# Designing a nanobody against a Tsukamurella acyl carrier protein

A serine, the residue on which acyl carrier proteins hold their phosphopantetheine arm, marks one edge of this largely helical site. The target is an acyl carrier protein from Tsukamurella, and the binder is a nanobody. Every structure and every gain or loss in binding here is a computed prediction, unchecked by experiment.

Target sequence: MEESIREIVARHGRLTRAISEVAGGDDLYSLGLTSHAAVNVMLAIEDRFAIEFPDSDMSKNTFGTMDSIVATVHRLAG

Starting nanobody: QVQLQESGGGLVQAGGSLRLSCAASGTISRIRLYGWYRQAPGKERELVAGIRSSGRTFYADSVKSRFTISRDNAKNTVYLQMNSLKPEDTAVYYCAAYFDTDDLSIYWGQGTQVTVSS

This is the structural model for those sequences.
Amino acid sequence: MEESIREIVARHGRLTRAISEVAGGDDLYSLGLTSHAAVNVMLAIEDRFAIEFPDSDMSKNTFGTMDSIVATVHRLAG
Amino acid sequence: QVQLQESGGGLVQAGGSLRLSCAASGTISRIRLYGWYRQAPGKERELVAGIRSSGRTFYADSVKSRFTISRDNAKNTVYLQMNSLKPEDTAVYYCAAYFDTDDLSIYWGQGTQVTVSS
């Protein structure tokens, strides 16, 4: 799960750093994630895991770190 | 191959209302999500509201309850109703369309200026 999400963030997140250098708690917005790129990351995750983010998980905080993304997807896919 | 045309921007006093429109043309059947974004001078473009092809909507916390996104499928037009406007809502507002493709292409309109005076 986490490896697939990291691949998606690397492909669509337009980060200033290689995904291998991103720790789980690093602030993705400080690393270059924009709000429109975060929506692309969300859409790619939805396709990959066959889930749909509810409105309550569509917050900026959800996409703030790799840890928060993975925790959210784990909860929605479960 | 999508064109997005925004309209409805302008100058309004605080507490006032505006309705923005975004007319879509081209290969619109492939659009899975429309978004409204805004960008104030010196700031990053930020999400305001979105509407999925299913009709489900979502909003940034800063505009929740004041702004309403909707669409008219017959006119291929997305609207942003903005009520109780504040000076901090001043920005260029952009319509965006997200395509149902492997690369998740985003198409942008030209933007429309909204200025809220105190």

Numbering runs sequentially along each chain, without an antibody scheme. Residues are the nanobody's unless assigned to the target. Each mutant is made from, and compared with, the best design so far.

## Lysine in place of Arg32, tyrosine in place of Ile106

How do these CDR1 and CDR3 substitutions fare? The mutant ranks worse. Lys32 loses arginine's packing on target Leu43 and salt bridge to target Asp47. Tyr106 keeps target His36 but lets go of Asn40. Either loss could matter.

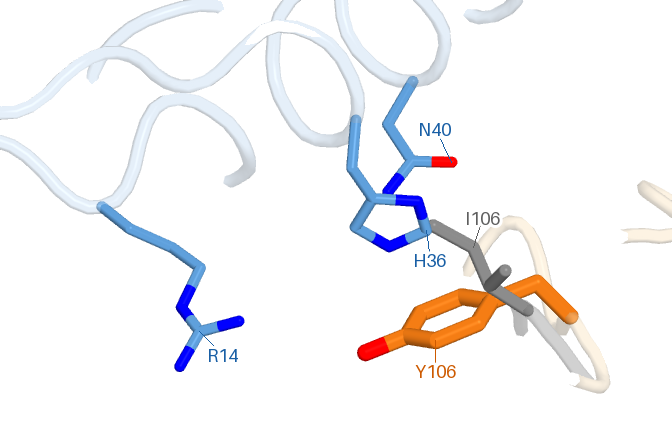
Tyrosine (new, orange) in place of Ile106 (old, gray), with target His36 and Asn40 (blue). Here and below, any dashes link polar atoms that lie close in one sampled model; the text counts only contacts that most of the models share.

## Glutamate in place of Thr57, tryptophan in place of Phe58

What comes of changing these CDR2 neighbors? They come out behind in the prediction. Position 57 still only grazes target Asp55. Trp58 adds that aspartate and a hydrogen bond to target Met58's backbone, but contacts with the target's Ser35, His36 and Val39 are lost elsewhere, perhaps through crowding.

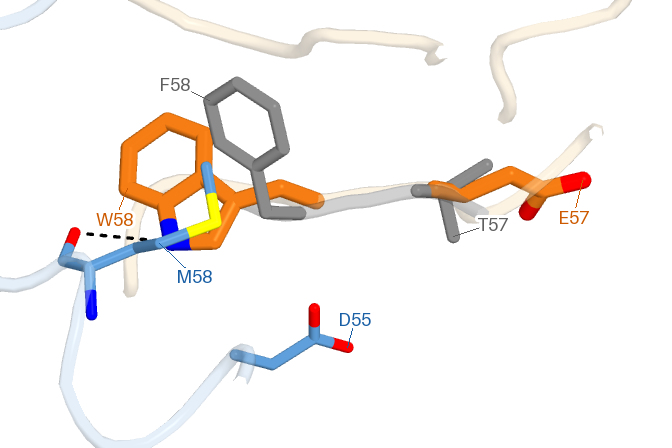
Glu57 and Trp58 with target Asp55 and Met58.

## Leucine in place of Asp102, tyrosine in place of Leu104

How does this CDR3 pair compare? It ranks better and is carried forward. Tyr104 keeps leucine's contacts with target His12, Asn40 and Ala44, adds packing on Leu43 and hydrogen-bonds to Asp47. Position 102 goes from grazing target His12 to no steady contact. The tyrosine's reach is the likelier cause, though it is not isolated.

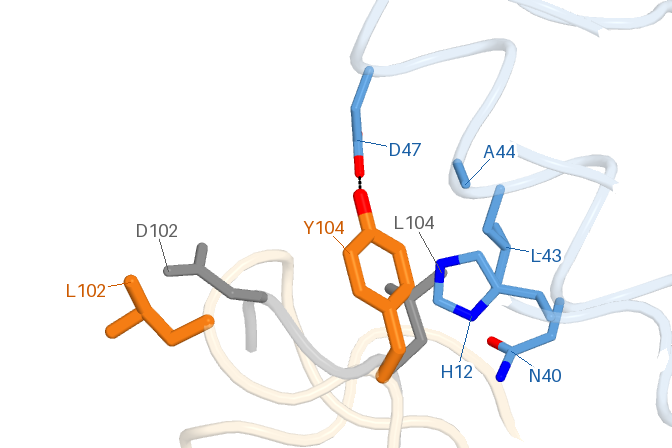
Leu102 and Tyr104 with target His12, Asn40, Leu43 and Asp47.

## Lysine in place of Arg52, aspartate in place of Tyr104

What if CDR2 and CDR3 change together? The mutant comes out behind in the prediction. Lys52 keeps the salt bridge to target Glu46 and adds one to Glu52. Asp104, however, trades all of tyrosine's contacts for a hydrogen bond to target His12, probably the costlier change.

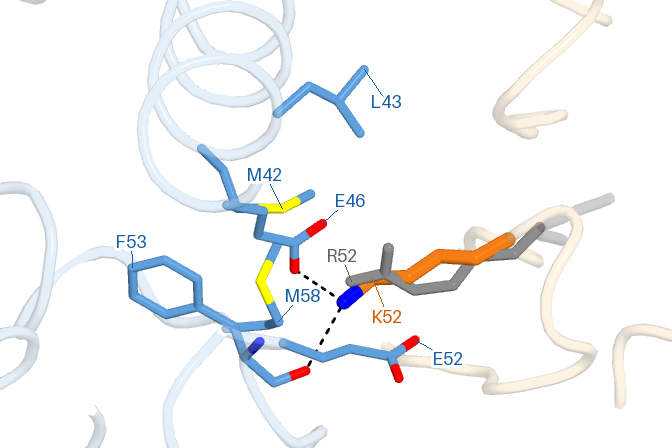
Lysine in place of Arg52, with target Met42, Glu46 and Glu52.

## Methionine in place of Arg52

What does an uncharged side chain do here? It ranks better, giving a new best design so far. Met52 gives up the target's Glu46 and Glu52 to pack on its Leu43. Arg56 takes over the Glu46 salt bridge, while Leu33 reaches target Leu43 and Phe58 target Met42. The design appears to gain hydrophobic packing while keeping both glutamates paired.

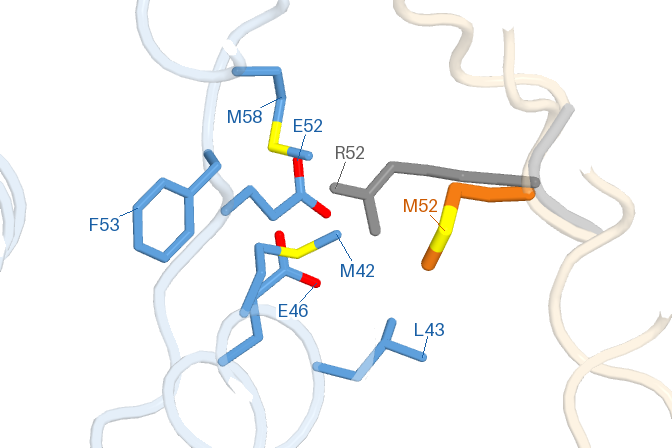
Methionine in place of Arg52, with target Leu43, Glu46 and Glu52.

## Isoleucine in place of Leu33

How does an isomer fare in CDR1? It ranks far worse. Ile33 keeps target Leu43 but loses Val39. Met52 and Tyr98 also lose target Leu43, and Phe58 loses target Met42. Branching nearer the backbone may disturb the whole hydrophobic cluster.

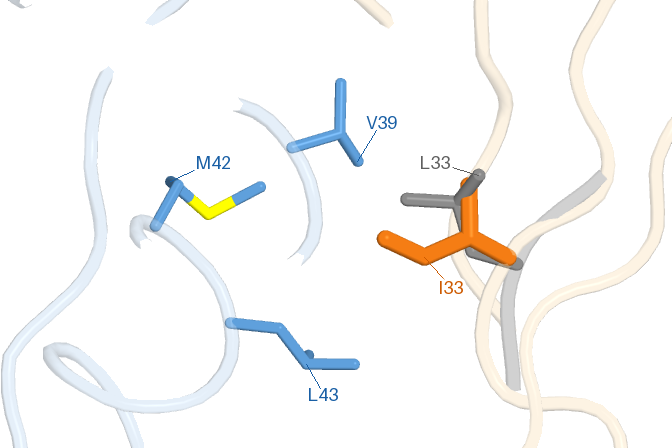
Isoleucine in place of Leu33, with target Val39 and Leu43.

## Asparagine in place of Arg56

What happens with an amide at this CDR2 position? The mutant falls far behind in the prediction. Salt bridges to target Glu46 and Glu52 give way to a hydrogen bond to Glu52, and Leu33 and Met52 slip off target Leu43. Short, neutral asparagine seems unable to span both acids.

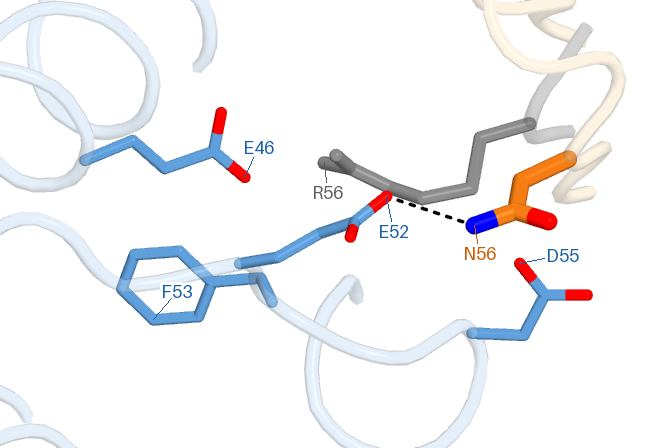
Asparagine in place of Arg56, with target Glu46 and Glu52.

## Tyrosine in place of Arg56, valine in place of Tyr104

Where does this CDR2 and CDR3 pairing land? It ranks far worse, and no reliable binding arrangement emerges. Tyrosine lacks arginine's charge for the target's glutamates, and valine lacks tyrosine's reach, but their shares cannot be separated.

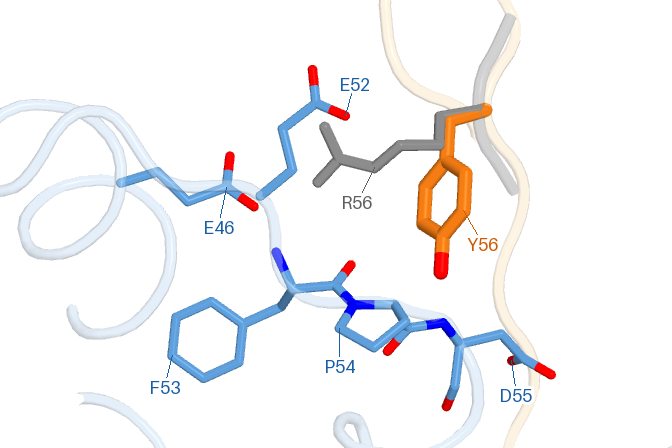
Tyrosine in place of Arg56, overlaid on the earlier design's pose, with target Glu46 and Glu52.

## Asparagine in place of Arg56, arginine in place of Thr101

What if an arginine leaves CDR2 and one enters CDR3? The result is far behind in the prediction. Asn56 holds no steady contact, and Arg101 packs on target Asp47 as threonine did, without a salt bridge. Positive charge there apparently cannot stand in for Arg56.

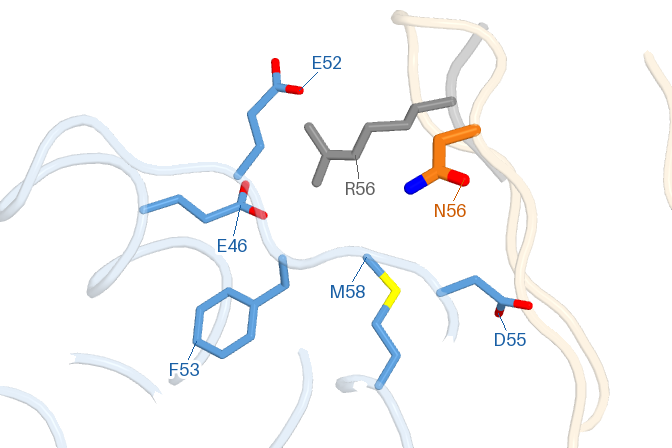
Asparagine in place of Arg56, with target Glu46, Glu52 and Asp55.

## Tyrosine in place of Arg32, lysine in place of Thr101

And if positive charge moves from CDR1 to CDR3? This mutant ranks far worse. Tyr32 keeps target Leu43 and hydrogen-bonds to Asn40, but loses the Asp47 salt bridge. Lys101 only brushes that aspartate, and Arg56 loses its bridge to target Glu52. Poorer charge pairing is a plausible cause.

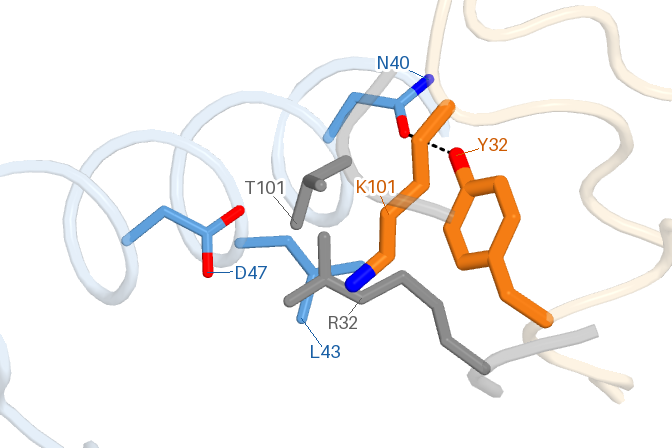
Tyr32 and Lys101 with target Asn40, Leu43 and Asp47.

## Glutamate in place of Arg32, leucine in place of Phe58

How do these CDR1 and CDR2 substitutions compare? They come out far behind in the prediction, with no dependable placement on the target. Glu32 might repel target Asp47, its predecessor's partner, and leucine may cover less of target Met42, Asp55 and Met58 than the ring did.

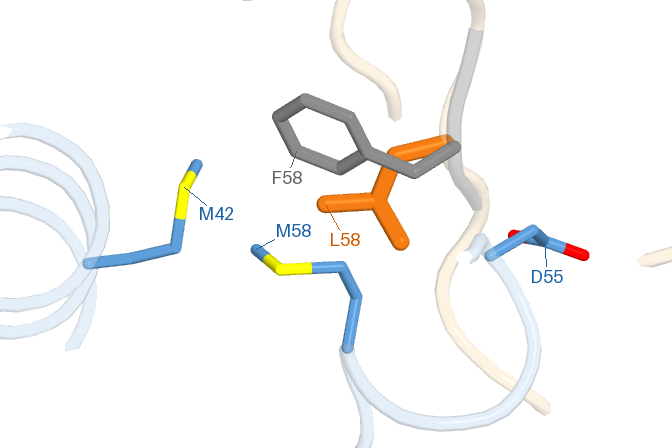
Leucine in place of Phe58, overlaid on the earlier design's pose, with target Met42, Asp55 and Met58.

## Glutamine in place of Tyr98

What does glutamine do at this CDR3 position? It ranks worse. Tyrosine packed on target Val39, Asn40 and Leu43 and hydrogen-bonded to His36's backbone, whereas glutamine only hydrogen-bonds to Asn40. The lost packing probably explains the drop.

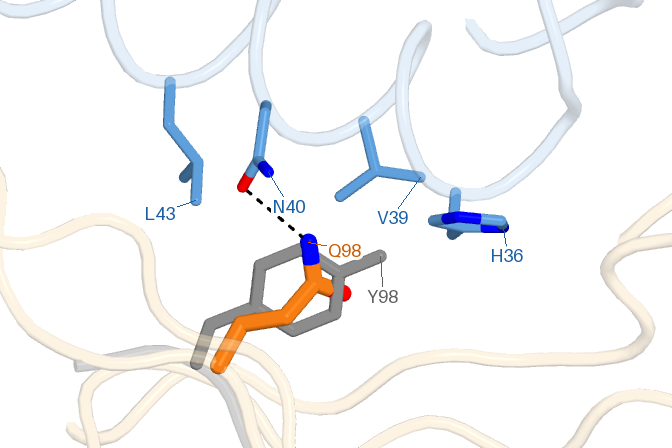
Glutamine in place of Tyr98, with target His36, Val39, Asn40 and Leu43.

## Leucine in place of Arg56

How does a hydrophobic residue fare here in CDR2? The mutant ranks far worse, and its position on the target is uncertain. Leucine cannot form salt bridges with target Glu46 and Glu52, which supports the inference that this position needs a long, positive side chain.

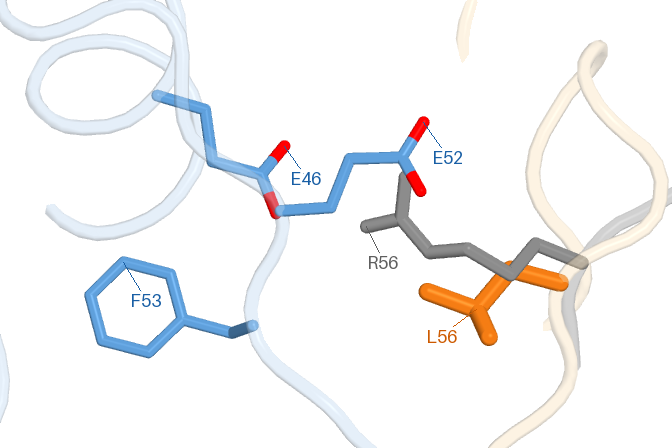
Leucine in place of Arg56, with target Glu46 and Glu52.

## Histidine in place of Tyr98, threonine in place of Phe99

What comes of changing these CDR3 neighbors? They come out ahead in the prediction, and both are kept. His98 packs on target His36, Val39 and Leu43 and hydrogen-bonds to Asn40, offering both a ring and a polar group. Arg32 gains target Glu46, and Phe58 target Pro54. Position 99 has no steady contact before or after, but may act indirectly, so histidine cannot take sole credit.

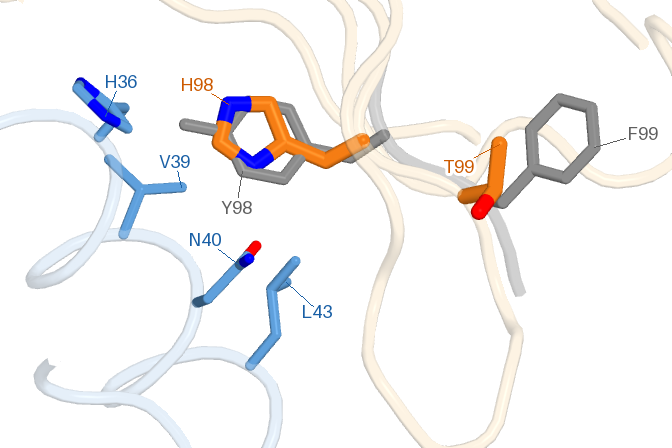
His98 and Thr99 with target His36, Val39, Asn40 and Leu43.

## Leucine in place of Phe58, lysine in place of Tyr104

What follows from replacing a ring in both CDR2 and CDR3? The mutant ranks worse. Leu58 keeps target Met58 but loses Met42, Pro54 and Asp55, and Lys104 holds none of tyrosine's contacts. Both losses plausibly contribute.

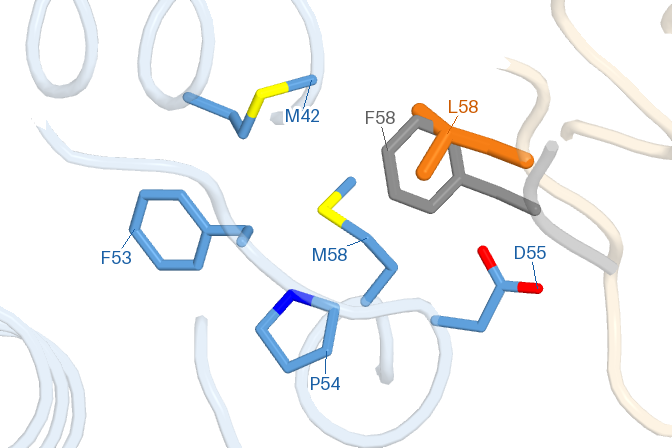
Leucine in place of Phe58, with target Met42, Pro54, Asp55 and Met58.

## Tyrosine in place of Arg32, proline in place of Leu33

How does this CDR1 pair compare? It falls far behind in the prediction, and the nanobody shifts on the target. Tyr32 loses target Leu43 and the salt bridges to Glu46 and Asp47. Pro33 leaves target Val39 and only grazes Leu43. Lost charge and a constrained backbone may both count.

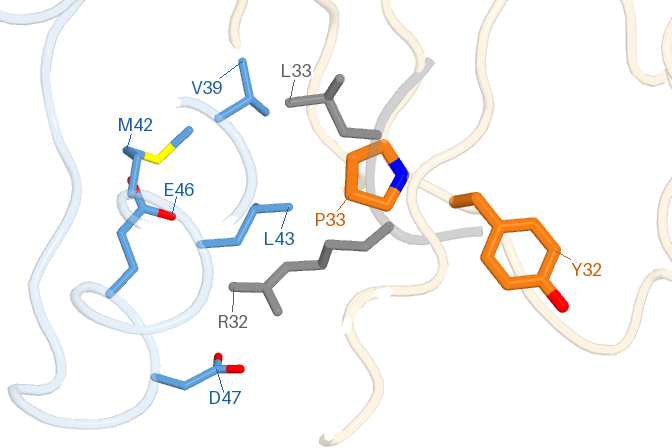
Tyr32 and Pro33 with target Val39, Leu43, Glu46 and Asp47.

## Lysine in place of Arg32, tryptophan in place of Phe58

What do like-for-like substitutions in CDR1 and CDR2 do? Together they rank worse. Lys32 keeps target Asp47 but loses Glu46 and Leu43, perhaps for want of arginine's broad tip. Trp58 trades packing on target Pro54 for a hydrogen bond to Phe53's backbone.

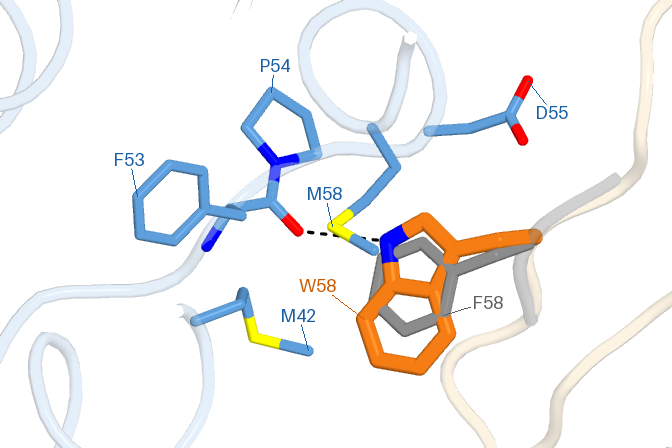
Tryptophan in place of Phe58, with target Met42, Phe53, Pro54 and Met58.

## Isoleucine in place of Phe58, tryptophan in place of Leu102

What if CDR2 loses a ring and CDR3 gains one? The mutant ranks far worse. Ile58 retains only target Met58, while Trp102 skims target Arg11 and His12 as leucine did. Position 58 is the likelier cause, though the contacts do not explain so large a drop.

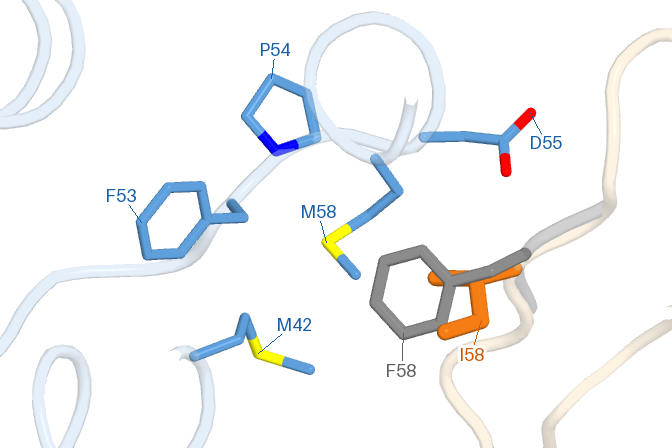
Isoleucine in place of Phe58, with target Met42, Pro54, Asp55 and Met58.

## Tyrosine in place of Asp100, glutamine in place of Tyr104

How do these CDR3 substitutions fare? They come out behind in the prediction. Tyr100 removes a negative charge near target Asp47, but neither new residue makes steady contact. Losing Tyr104's packing and hydrogen bonds probably outweighs any relief from repulsion.

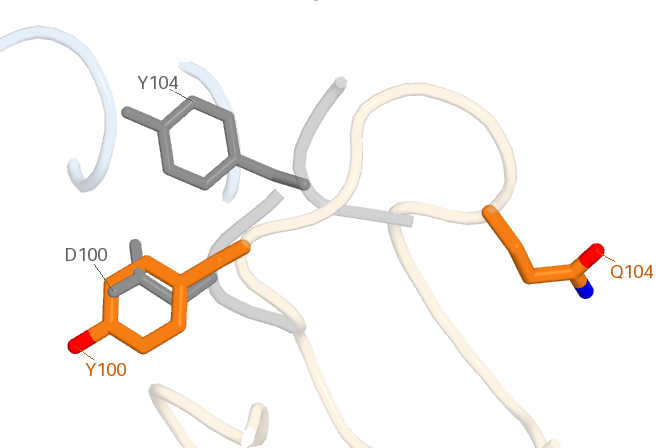
Tyr100 and Gln104, with the old binder overlaid on the new pose and no target residue close enough to draw.

## What the target wants from a binder

The best design overall carries Met52, His98, Thr99, Leu102 and Tyr104. It ranks far better than the start, with a confidently predicted interface.

Its sequence: QVQLQESGGGLVQAGGSLRLSCAASGTISRIRLYGWYRQAPGKERELVAGIMSSGRTFYADSVKSRFTISRDNAKNTVYLQMNSLKPEDTAVYYCAAHTDTLDYSIYWGQGTQVTVSS

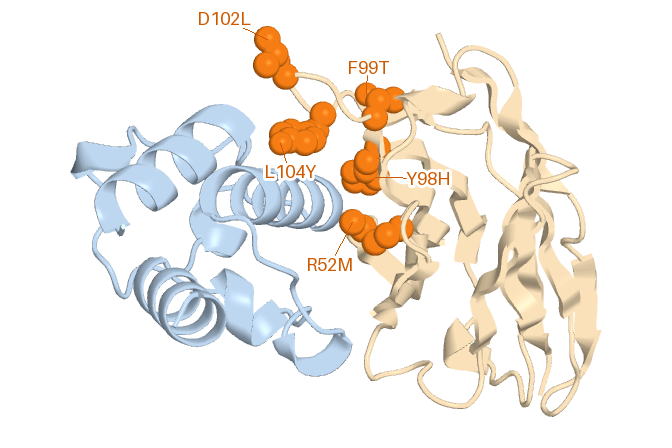
The final complex, with the target pale blue, the nanobody pale orange and the changed side chains as orange spheres.

The predictions favor hydrophobic cover for the target's Val39, Met42 and Leu43, supplied by Leu33, Met52 and Phe58. They also favor arginines facing the acidic rim: Arg56 for target Glu46 and Glu52, and Arg32 for target Glu46 and Asp47. In CDR3, they favor rings that can hydrogen-bond, with His98 at target Asn40 and Tyr104 stretching from target His12 to Asp47. Framework residues Tyr37, Leu47 and Trp108 meet target Ser35 and His36, but are never varied.

The clearest things to avoid, each tried alone, are asparagine or leucine at 56, isoleucine at 33 and glutamine at 98. Mutants replacing Arg32, Phe58 or Tyr104 also rank worse, but always carry a second substitution, so the predicted case for keeping each is less direct.